# Designing a minibinder against a Nocardia DUF7668 protein

The target is a DUF7668 domain-containing protein from Nocardia, possibly just one domain of it. The site is a face of beta strands bordered by loops and helical segments, and the binder has 75 residues, with two helices facing it. All structures and outcomes here are computed, not measured: each change is judged by how a structure prediction model rates the interface.

Target sequence: MKSNMPGYGQFPVKDELQRPVAGVWRPVLQSVVRALACGDYQLIGEIDSVEPISDTVAAHIRGNIDSYGATLVELPDQTWETSCTMWRGGQSWLALVDLWTAEEGRSDLCLEVDICETDVGFRFEIHMVYTP

Starting binder: MEEIEKAFEDFLKSLDSFMKRELEIFPEEVESSGESPEDILRNFISVMISYLPYALRKLSDRLEKIRKREEAAAQ

Folding the sequences together gives this model.
Amino acid sequence: MKSNMPGYGQFPVKDELQRPVAGVWRPVLQSVVRALACGDYQLIGEIDSVEPISDTVAAHIRGNIDSYGATLVELPDQTWETSCTMWRGGQSWLALVDLWTAEEGRSDLCLEVDICETDVGFRFEIHMVYTP
Amino acid sequence: MEEIEKAFEDFLKSLDSFMKRELEIFPEEVESSGESPEDILRNFISVMISYLPYALRKLSDRLEKIRKREEAAAQ
């Protein structure tokens, strides 16, 4: 059974409040985490609208996940109940996505993503995976 | 006890890194956004303030997991 999160919107909001992750962003973020869970830390499989992850950032992400010691899984719908976004001003947001593992369910790991609005949609840049 | 100390150290390290990164971004936002510097500063502060509840919830969850593992190990 999947739960609906109060205040869920399809499009991002530009205000000073912490908000849920916008619905239009969720499929892209799911694709990113699916790739990471398969060990594709550089996103070699390419995901539309997502900037490639540099070798340096990919190595840090791999290292942080290895050090954490659990097995990433695809994002369940429950992650949207606790993940959040913040507007930075202009056309820019920050998304903080709770990651899940086979061993724990909701883990200590967070995926931090920079999101920018463009003329045709949104562009995503993966910053890091870490424990906040 | 060692795991608890590590959790707090990781939290502080992550908070420090987050804040430093947001400070590095701020000048670029002022130059590129078309918004006034005052509005960009207000948004920067808002992001910093909004990050804390998320990070504290993650820390709280992690501490609870540590407590549960210690209880299980004592069985």

On the target, C84, M86, L94, L96 and C110 form a largely nonpolar patch. Around it lie the acidic E16, D98, E104, D108, E112 and D114, and the basic R88 and R106. Substitutions always refer to the binder, and each step modifies the current lead, initially the starting design.

## Helix 2 and its neighbors across the strands

Step 1 makes K58R+R62Y. Binder K58 forms a salt bridge with target D98 and hydrogen bonds to the target backbone at S107 and L109, while binder R62 pairs with target D108. The variant is a much poorer predicted binder and is dropped. R58 keeps the salt bridge but loses the L109 bond and approaches the target's positive R106, and Y62 only grazes D108. Either lost polar contact could be responsible.

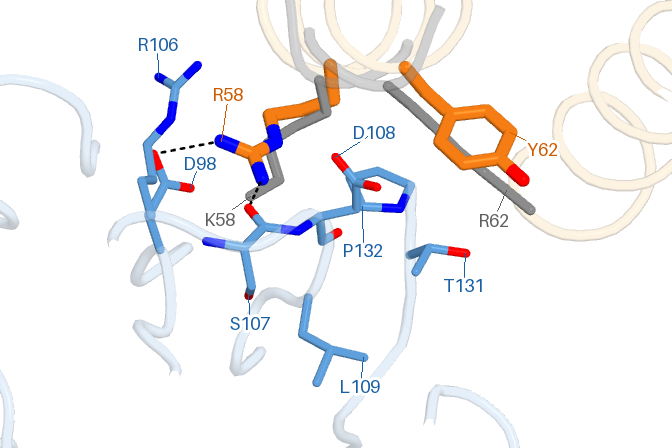
K58R+R62Y near target D98, R106, D108 and L109, with old side chains in gray, new ones in orange and target residues in blue. The close-ups each come from a single predicted structure, whose polar contacts are dashed; the discussion ignores those that don't recur across predictions.

Step 2 tries V47I+D61M. Binder V47 rests against target M86 and R88, and binder D61 forms a salt bridge with target R106. By the model, this design is less likely to bind. I47 additionally reaches target W87, but M61 merely lies against R106. The lost charge pair is a plausible cost, although the bulkier isoleucine may also contribute.

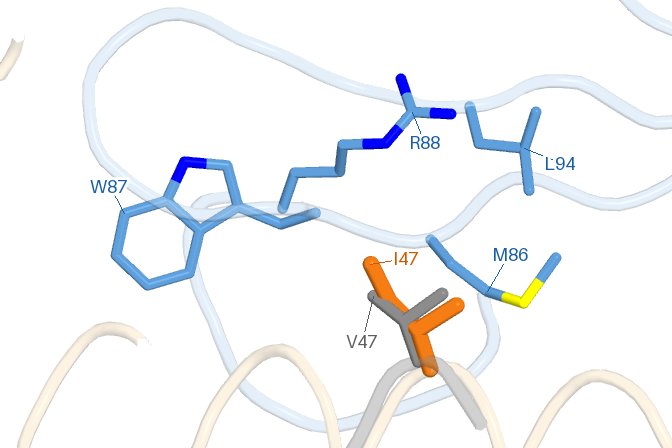
V47I beside target M86, W87 and R88.

Step 3 introduces R21K+N43Y. Binder R21 bridges to target E112 and D114 and hydrogen bonds to target H127, while binder N43 touches target W87. The result is a better predicted binder and becomes the current lead. K21 keeps the salt bridges, though not the hydrogen bond, and Y43 spreads over target E16, W87, R88 and G89. The ring's broader coverage is a likely benefit, but neither substitution is tested alone.

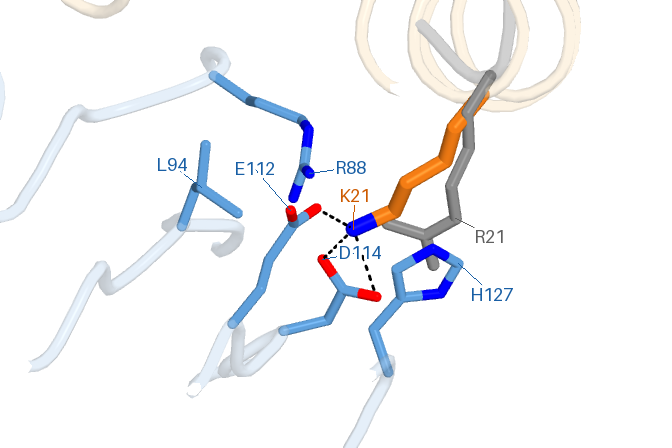
R21K among target R88, E112, D114 and H127.

Step 4 makes Y43Q+Y54I. Binder Y43 has the contacts just described, and binder Y54 covers target C84, L96 and C110 while hydrogen bonding to target D98. The model finds this variant far less likely to bind. Q43 retains only W87, and I54 contacts target Q18, C84, M86 and L96 but leaves C110 and D98. Tyrosine probably suits position 54 because its ring covers nonpolar surface while its hydroxyl reaches an acid.

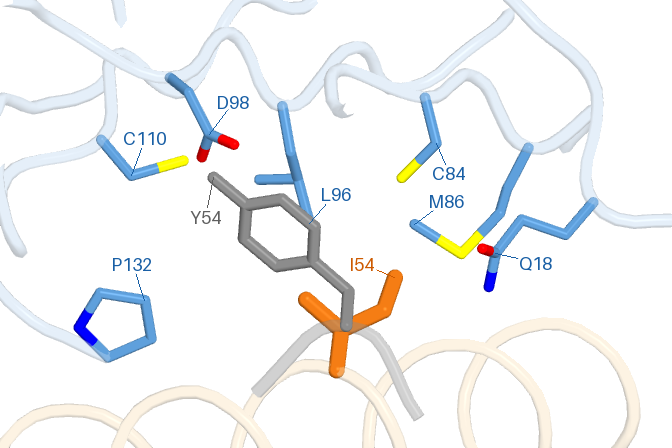
Y54I with target C84, M86, L96, D98 and C110.

Step 5 combines E35K+R57A+K58W. Binder E35 hydrogen bonds to the backbone of target G90, and binder R57 to that of target T82; both R57 and K58 pair with target D98. This is a much poorer predicted binder. The model cannot place it reliably, so its contacts are unknown. Removing both positive partners of D98 is a reasonable suspect.

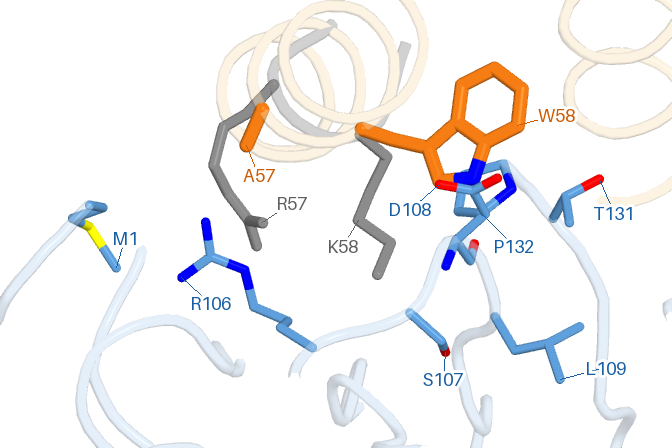
K58W and R57A overlaid on the current lead's pose, near target R106, S107, D108 and P132.

Step 6 tests S50A+K65M. Binder S50 sits against target Q18 and M86, with a backbone hydrogen bond to Q18. Binder K65 bridges to target E104 and D108 and bonds to the target backbone at R106. Binding becomes less likely, by the model. A50 preserves the serine's contacts, whereas M65 makes no lasting contact, which points toward the lost lysine.

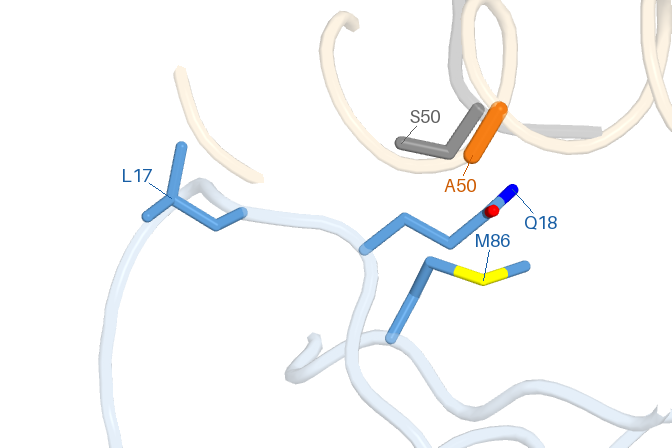
S50A beside target L17, Q18 and M86.

## The connecting loop and helix 1

Step 7 makes S33H+P53G. Binder S33, in the loop, only brushes target G90, and binder P53, in helix 2, only brushes target Q18. The variant is about as good a predicted binder as the current lead, which stays. H33 settles against target G90 and Q91, while G53 falls out of contact. Added contact at this rim brings no evident net gain.

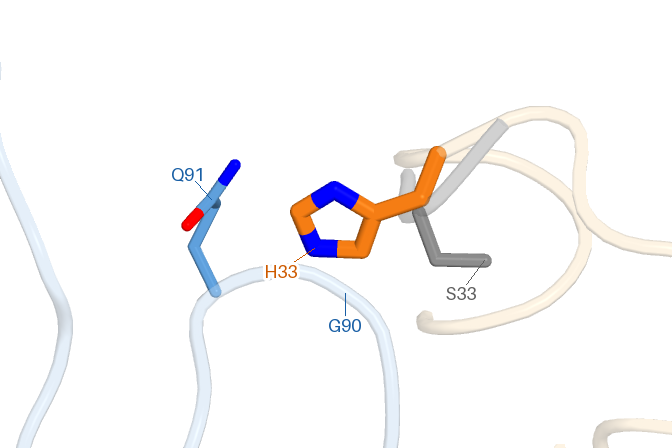
S33H next to target G90 and Q91.

Step 8 tries F18L+S46A. Binder F18 lies against target L94 and E112, and binder S46 against target E16. By the model, the likelihood of binding hardly changes, and neither substitution is kept. L18 still meets L94 and A46 still meets E16, suggesting that the ring and the hydroxyl are both dispensable.

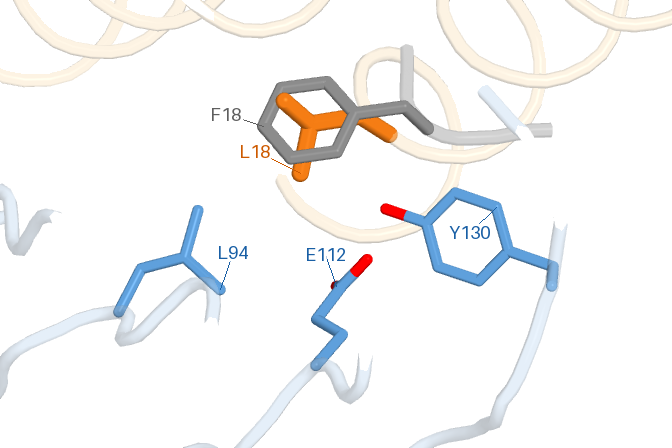
F18L near target L94, E112 and Y130.

Step 9 introduces K21E+S46E. Binder K21 pairs with target E112 and D114, and binder S46 adjoins target E16. A far poorer predicted binder results. E21 hydrogen bonds to target H127 but loses the salt bridges and faces the negative E112, while E46 faces the negative E16. Repulsion probably hurts at one or both places.

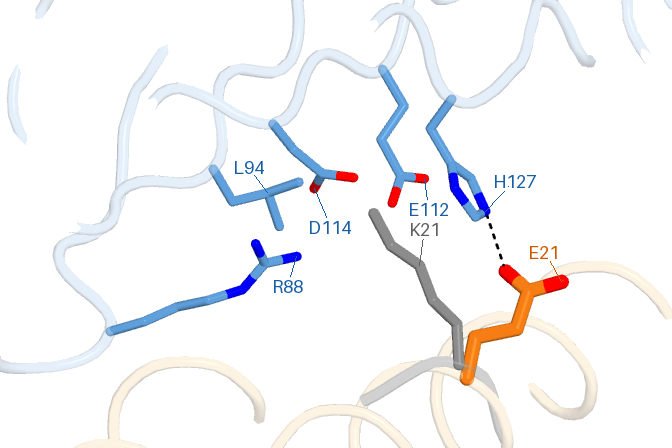
K21E among target R88, E112, D114 and H127.

## Polar contacts around the nonpolar patch

Step 10 makes V47Q+R57Y. Binder V47 touches target M86 and R88, while binder R57 bonds to the target T82 backbone and pairs with target D98. This design is less likely to bind, by the model. Q47 hydrogen bonds to target W87 and R88 but leaves M86. Y57 hydrogen bonds to target T82, D98 and R106, but cannot form a salt bridge. Binder F18 also loses its contacts with target L94 and E112. The new hydrogen bonds apparently fail to repay these losses.

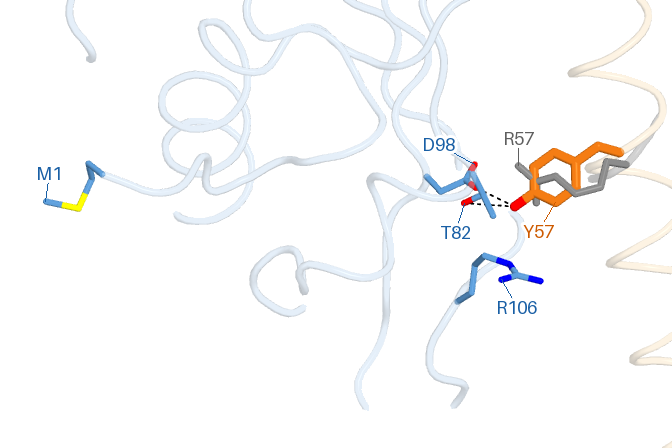
R57Y beside target T82, D98 and R106.

Step 11 tests K21Y+Y43D, replacing the binder lysine that pairs with target E112 and D114 and the binder ring that covers target E16 and W87 to G89. It gives a poorer predicted binder. Y21 offers D114 a hydrogen bond in place of the salt bridges, and D43 leaves W87 and puts negative charge near E16. As in step 9, the charges probably match the target less well.

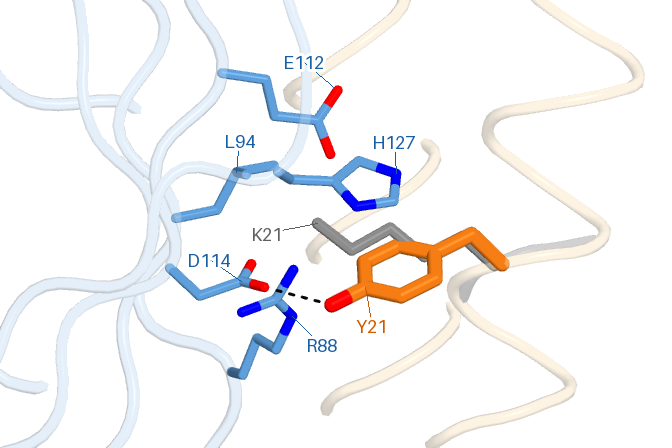
K21Y with target E112, D114 and H127.

Step 12 combines E29D+S46K+Y51F. Binder E29 hydrogen bonds to target S92, binder S46 touches target E16, and binder Y51 rests on target L96. The model makes this variant less likely to bind. D29 loses its hydrogen bond, and F51 keeps L96. K46 gains a salt bridge to E16 and bonds to the target backbone at W87 and R88, while binder R42 stops resting against E16. The lysine may be displacing an existing partner, but the contacts do not settle the cause.

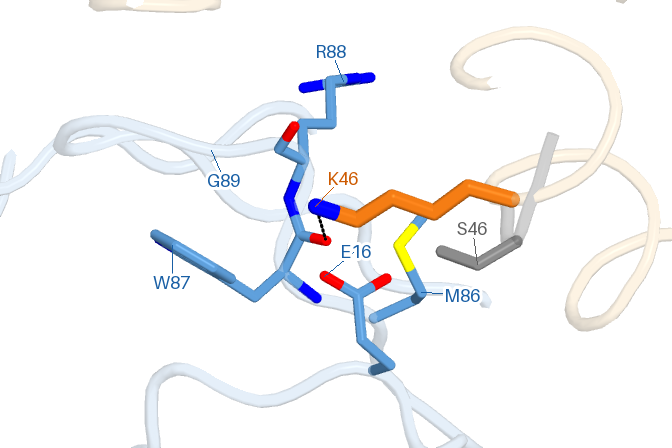
S46K near target E16, M86, W87 and R88.

Step 13 makes D10Q+S14T. Binder D10 skims target T131, while binder S14 bonds to that residue's backbone and touches target Y130 and P132. The design is a comparable predicted binder and is not adopted. T14 keeps the Y130 and P132 contacts, and Q10 takes over the backbone bond, so one interaction seems simply to replace another.

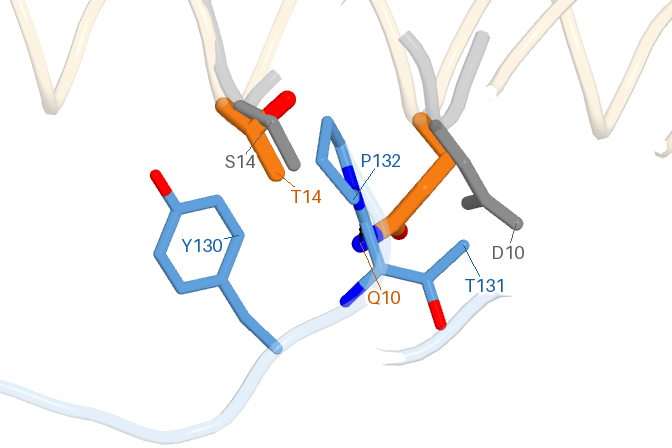
S14T and D10Q beside target Y130, T131 and P132.

Step 14 introduces P27L+S50N+D61E. Binder P27 has no persistent target contact, binder S50 meets target Q18 and M86, and binder D61 pairs with target R106. This variant is more likely to bind, by the model, and becomes the current lead. N50 keeps the serine's contacts and adds a hydrogen bond to the target E16 backbone. E61 preserves the salt bridge, and L27 stays off the target. The added bond is an appealing explanation, though glutamate's longer reach or the removal of a helix proline could also matter.

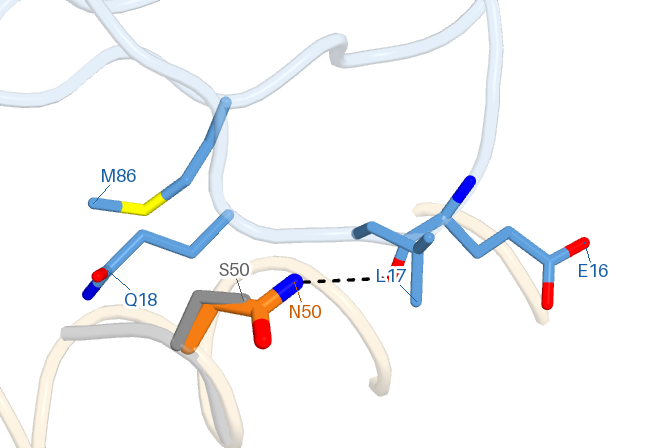
S50N with target E16, L17, Q18 and M86.

## The outer surfaces and inner faces of the helices

Step 15 tries L12E+I45L+R67E, at binder positions with no regular target contact. The variant is neither a better nor a poorer predicted binder, and the current lead stands. The new side chains also stay clear of the target, which probably explains why even a charge reversal passes unnoticed.

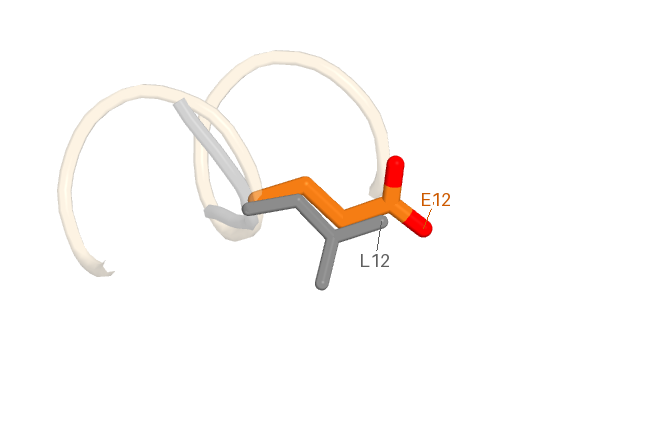
L12E, with no target residue close enough to draw.

Step 16 makes F18N+P53G. Binder F18 contacts target L94 and E112, and binder P53 grazes target Q18. By the model, binding is about as likely as before, and the variant is set aside. N18 scarcely reaches L94, and G53 makes no lasting contact. Together with step 8, this suggests that position 18 contributes little, despite its large ring.

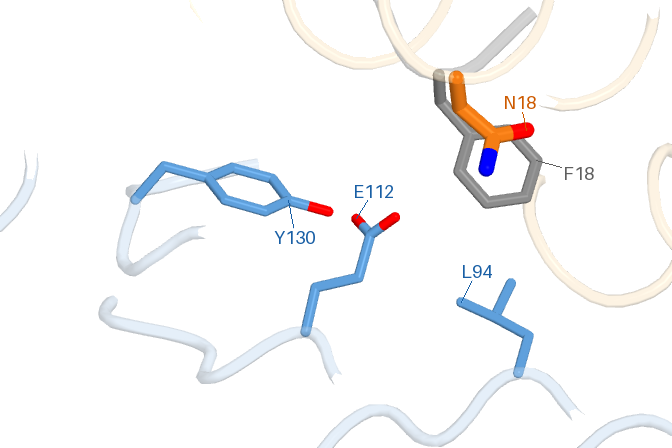
F18N near target L94, E112 and Y130.

Step 17 tests F18R+Y54L. It changes the same binder phenylalanine along with binder Y54, which covers target C84, L96 and C110 and bonds to target D98. The outcome is a much poorer predicted binder. L54 only skims the nonpolar patch and loses D98. R18 pairs with target E112 and D114 near the positive target R88, while binder K21 loses its E112 bridge. Step 4 makes the missing tyrosine the main suspect, although the arginine may disrupt its own neighborhood.

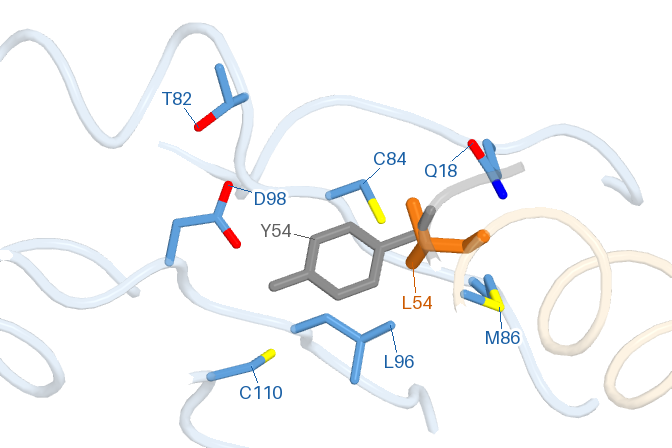
Y54L with target C84, L96, D98 and C110.

Step 18 makes F26A+S46A. Binder F26 does not consistently touch the target, and binder S46 touches target E16. The predicted likelihood of binding stays about level, so the current lead is retained. A26 remains out of contact and A46 keeps E16, again suggesting that a small side chain suffices at position 46.

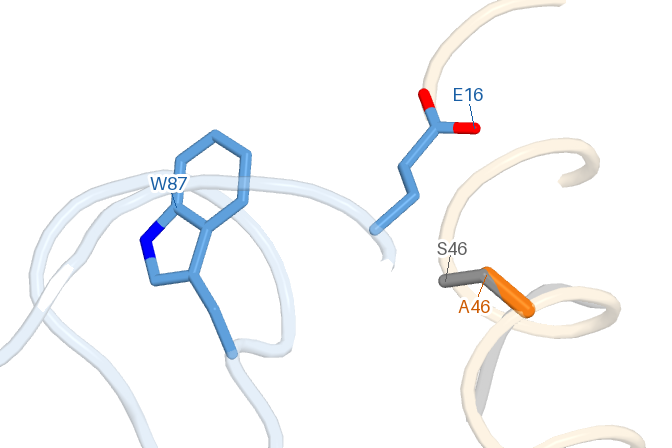
S46A beside target E16 and W87.

Step 19 combines E9Q+V30I+R67E, again at binder positions without stable target contacts. This is an essentially equivalent predicted binder and is not carried forward. None of the replacements engages the target, so there is presumably little for the interface to register.

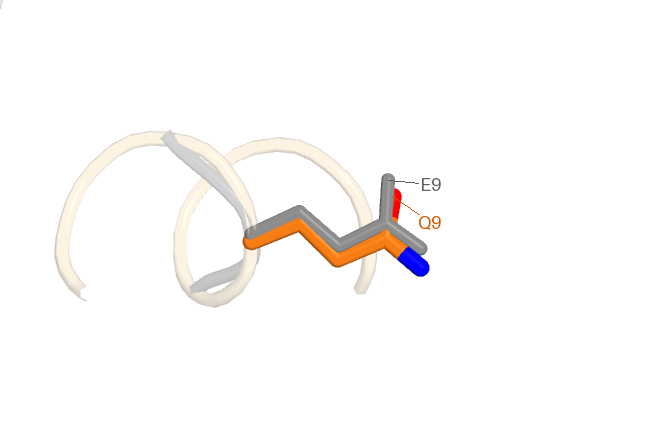
E9Q, with no target residue within drawing range.

## What the target wants

The best design overall is the lead from step 14, which carries R21K+P27L+N43Y+S50N+D61E. It is a better predicted binder than the start, and its interface is modelled with confidence.

Final binder: MEEIEKAFEDFLKSLDSFMKKELEIFLEEVESSGESPEDILRYFISVMINYLPYALRKLSERLEKIRKREEAAAQ

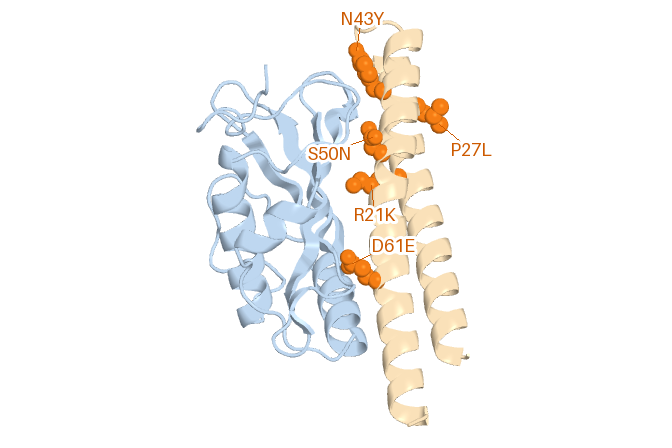
The final complex, with the target in pale blue, the binder in pale orange and side chains that differ from the start as orange spheres.

Because substitutions come in groups, the preferences at single positions are inferences. The predictions favor an interface carried mainly by binder helix 2. At its center, Y54 covers the target's nonpolar patch and bonds to target D98, beside the nonpolar contacts of binder V47 and Y51. They also favor a broad ring at binder position 43, over target W87 to G89, and asparagine at 50, within reach of the target E16 backbone.

Around that center, the predictions favor complementary charges: binder R57 and K58 for target D98, binder R62 and K65 toward target D108, an acid at binder position 61 for target R106, and lysine at binder position 21 for target E112 and D114. A small residue serves at binder position 46, while position 18 tolerates leucine or asparagine, and the tested positions away from the target are largely permissive.

The predictions argue against replacing binder Y54 with an aliphatic side chain, placing acids near target E16 or E112, and trading salt bridges for neutral contacts. Extra contacts alone are no guarantee of a better predicted binder, especially when they cost an existing charge pair.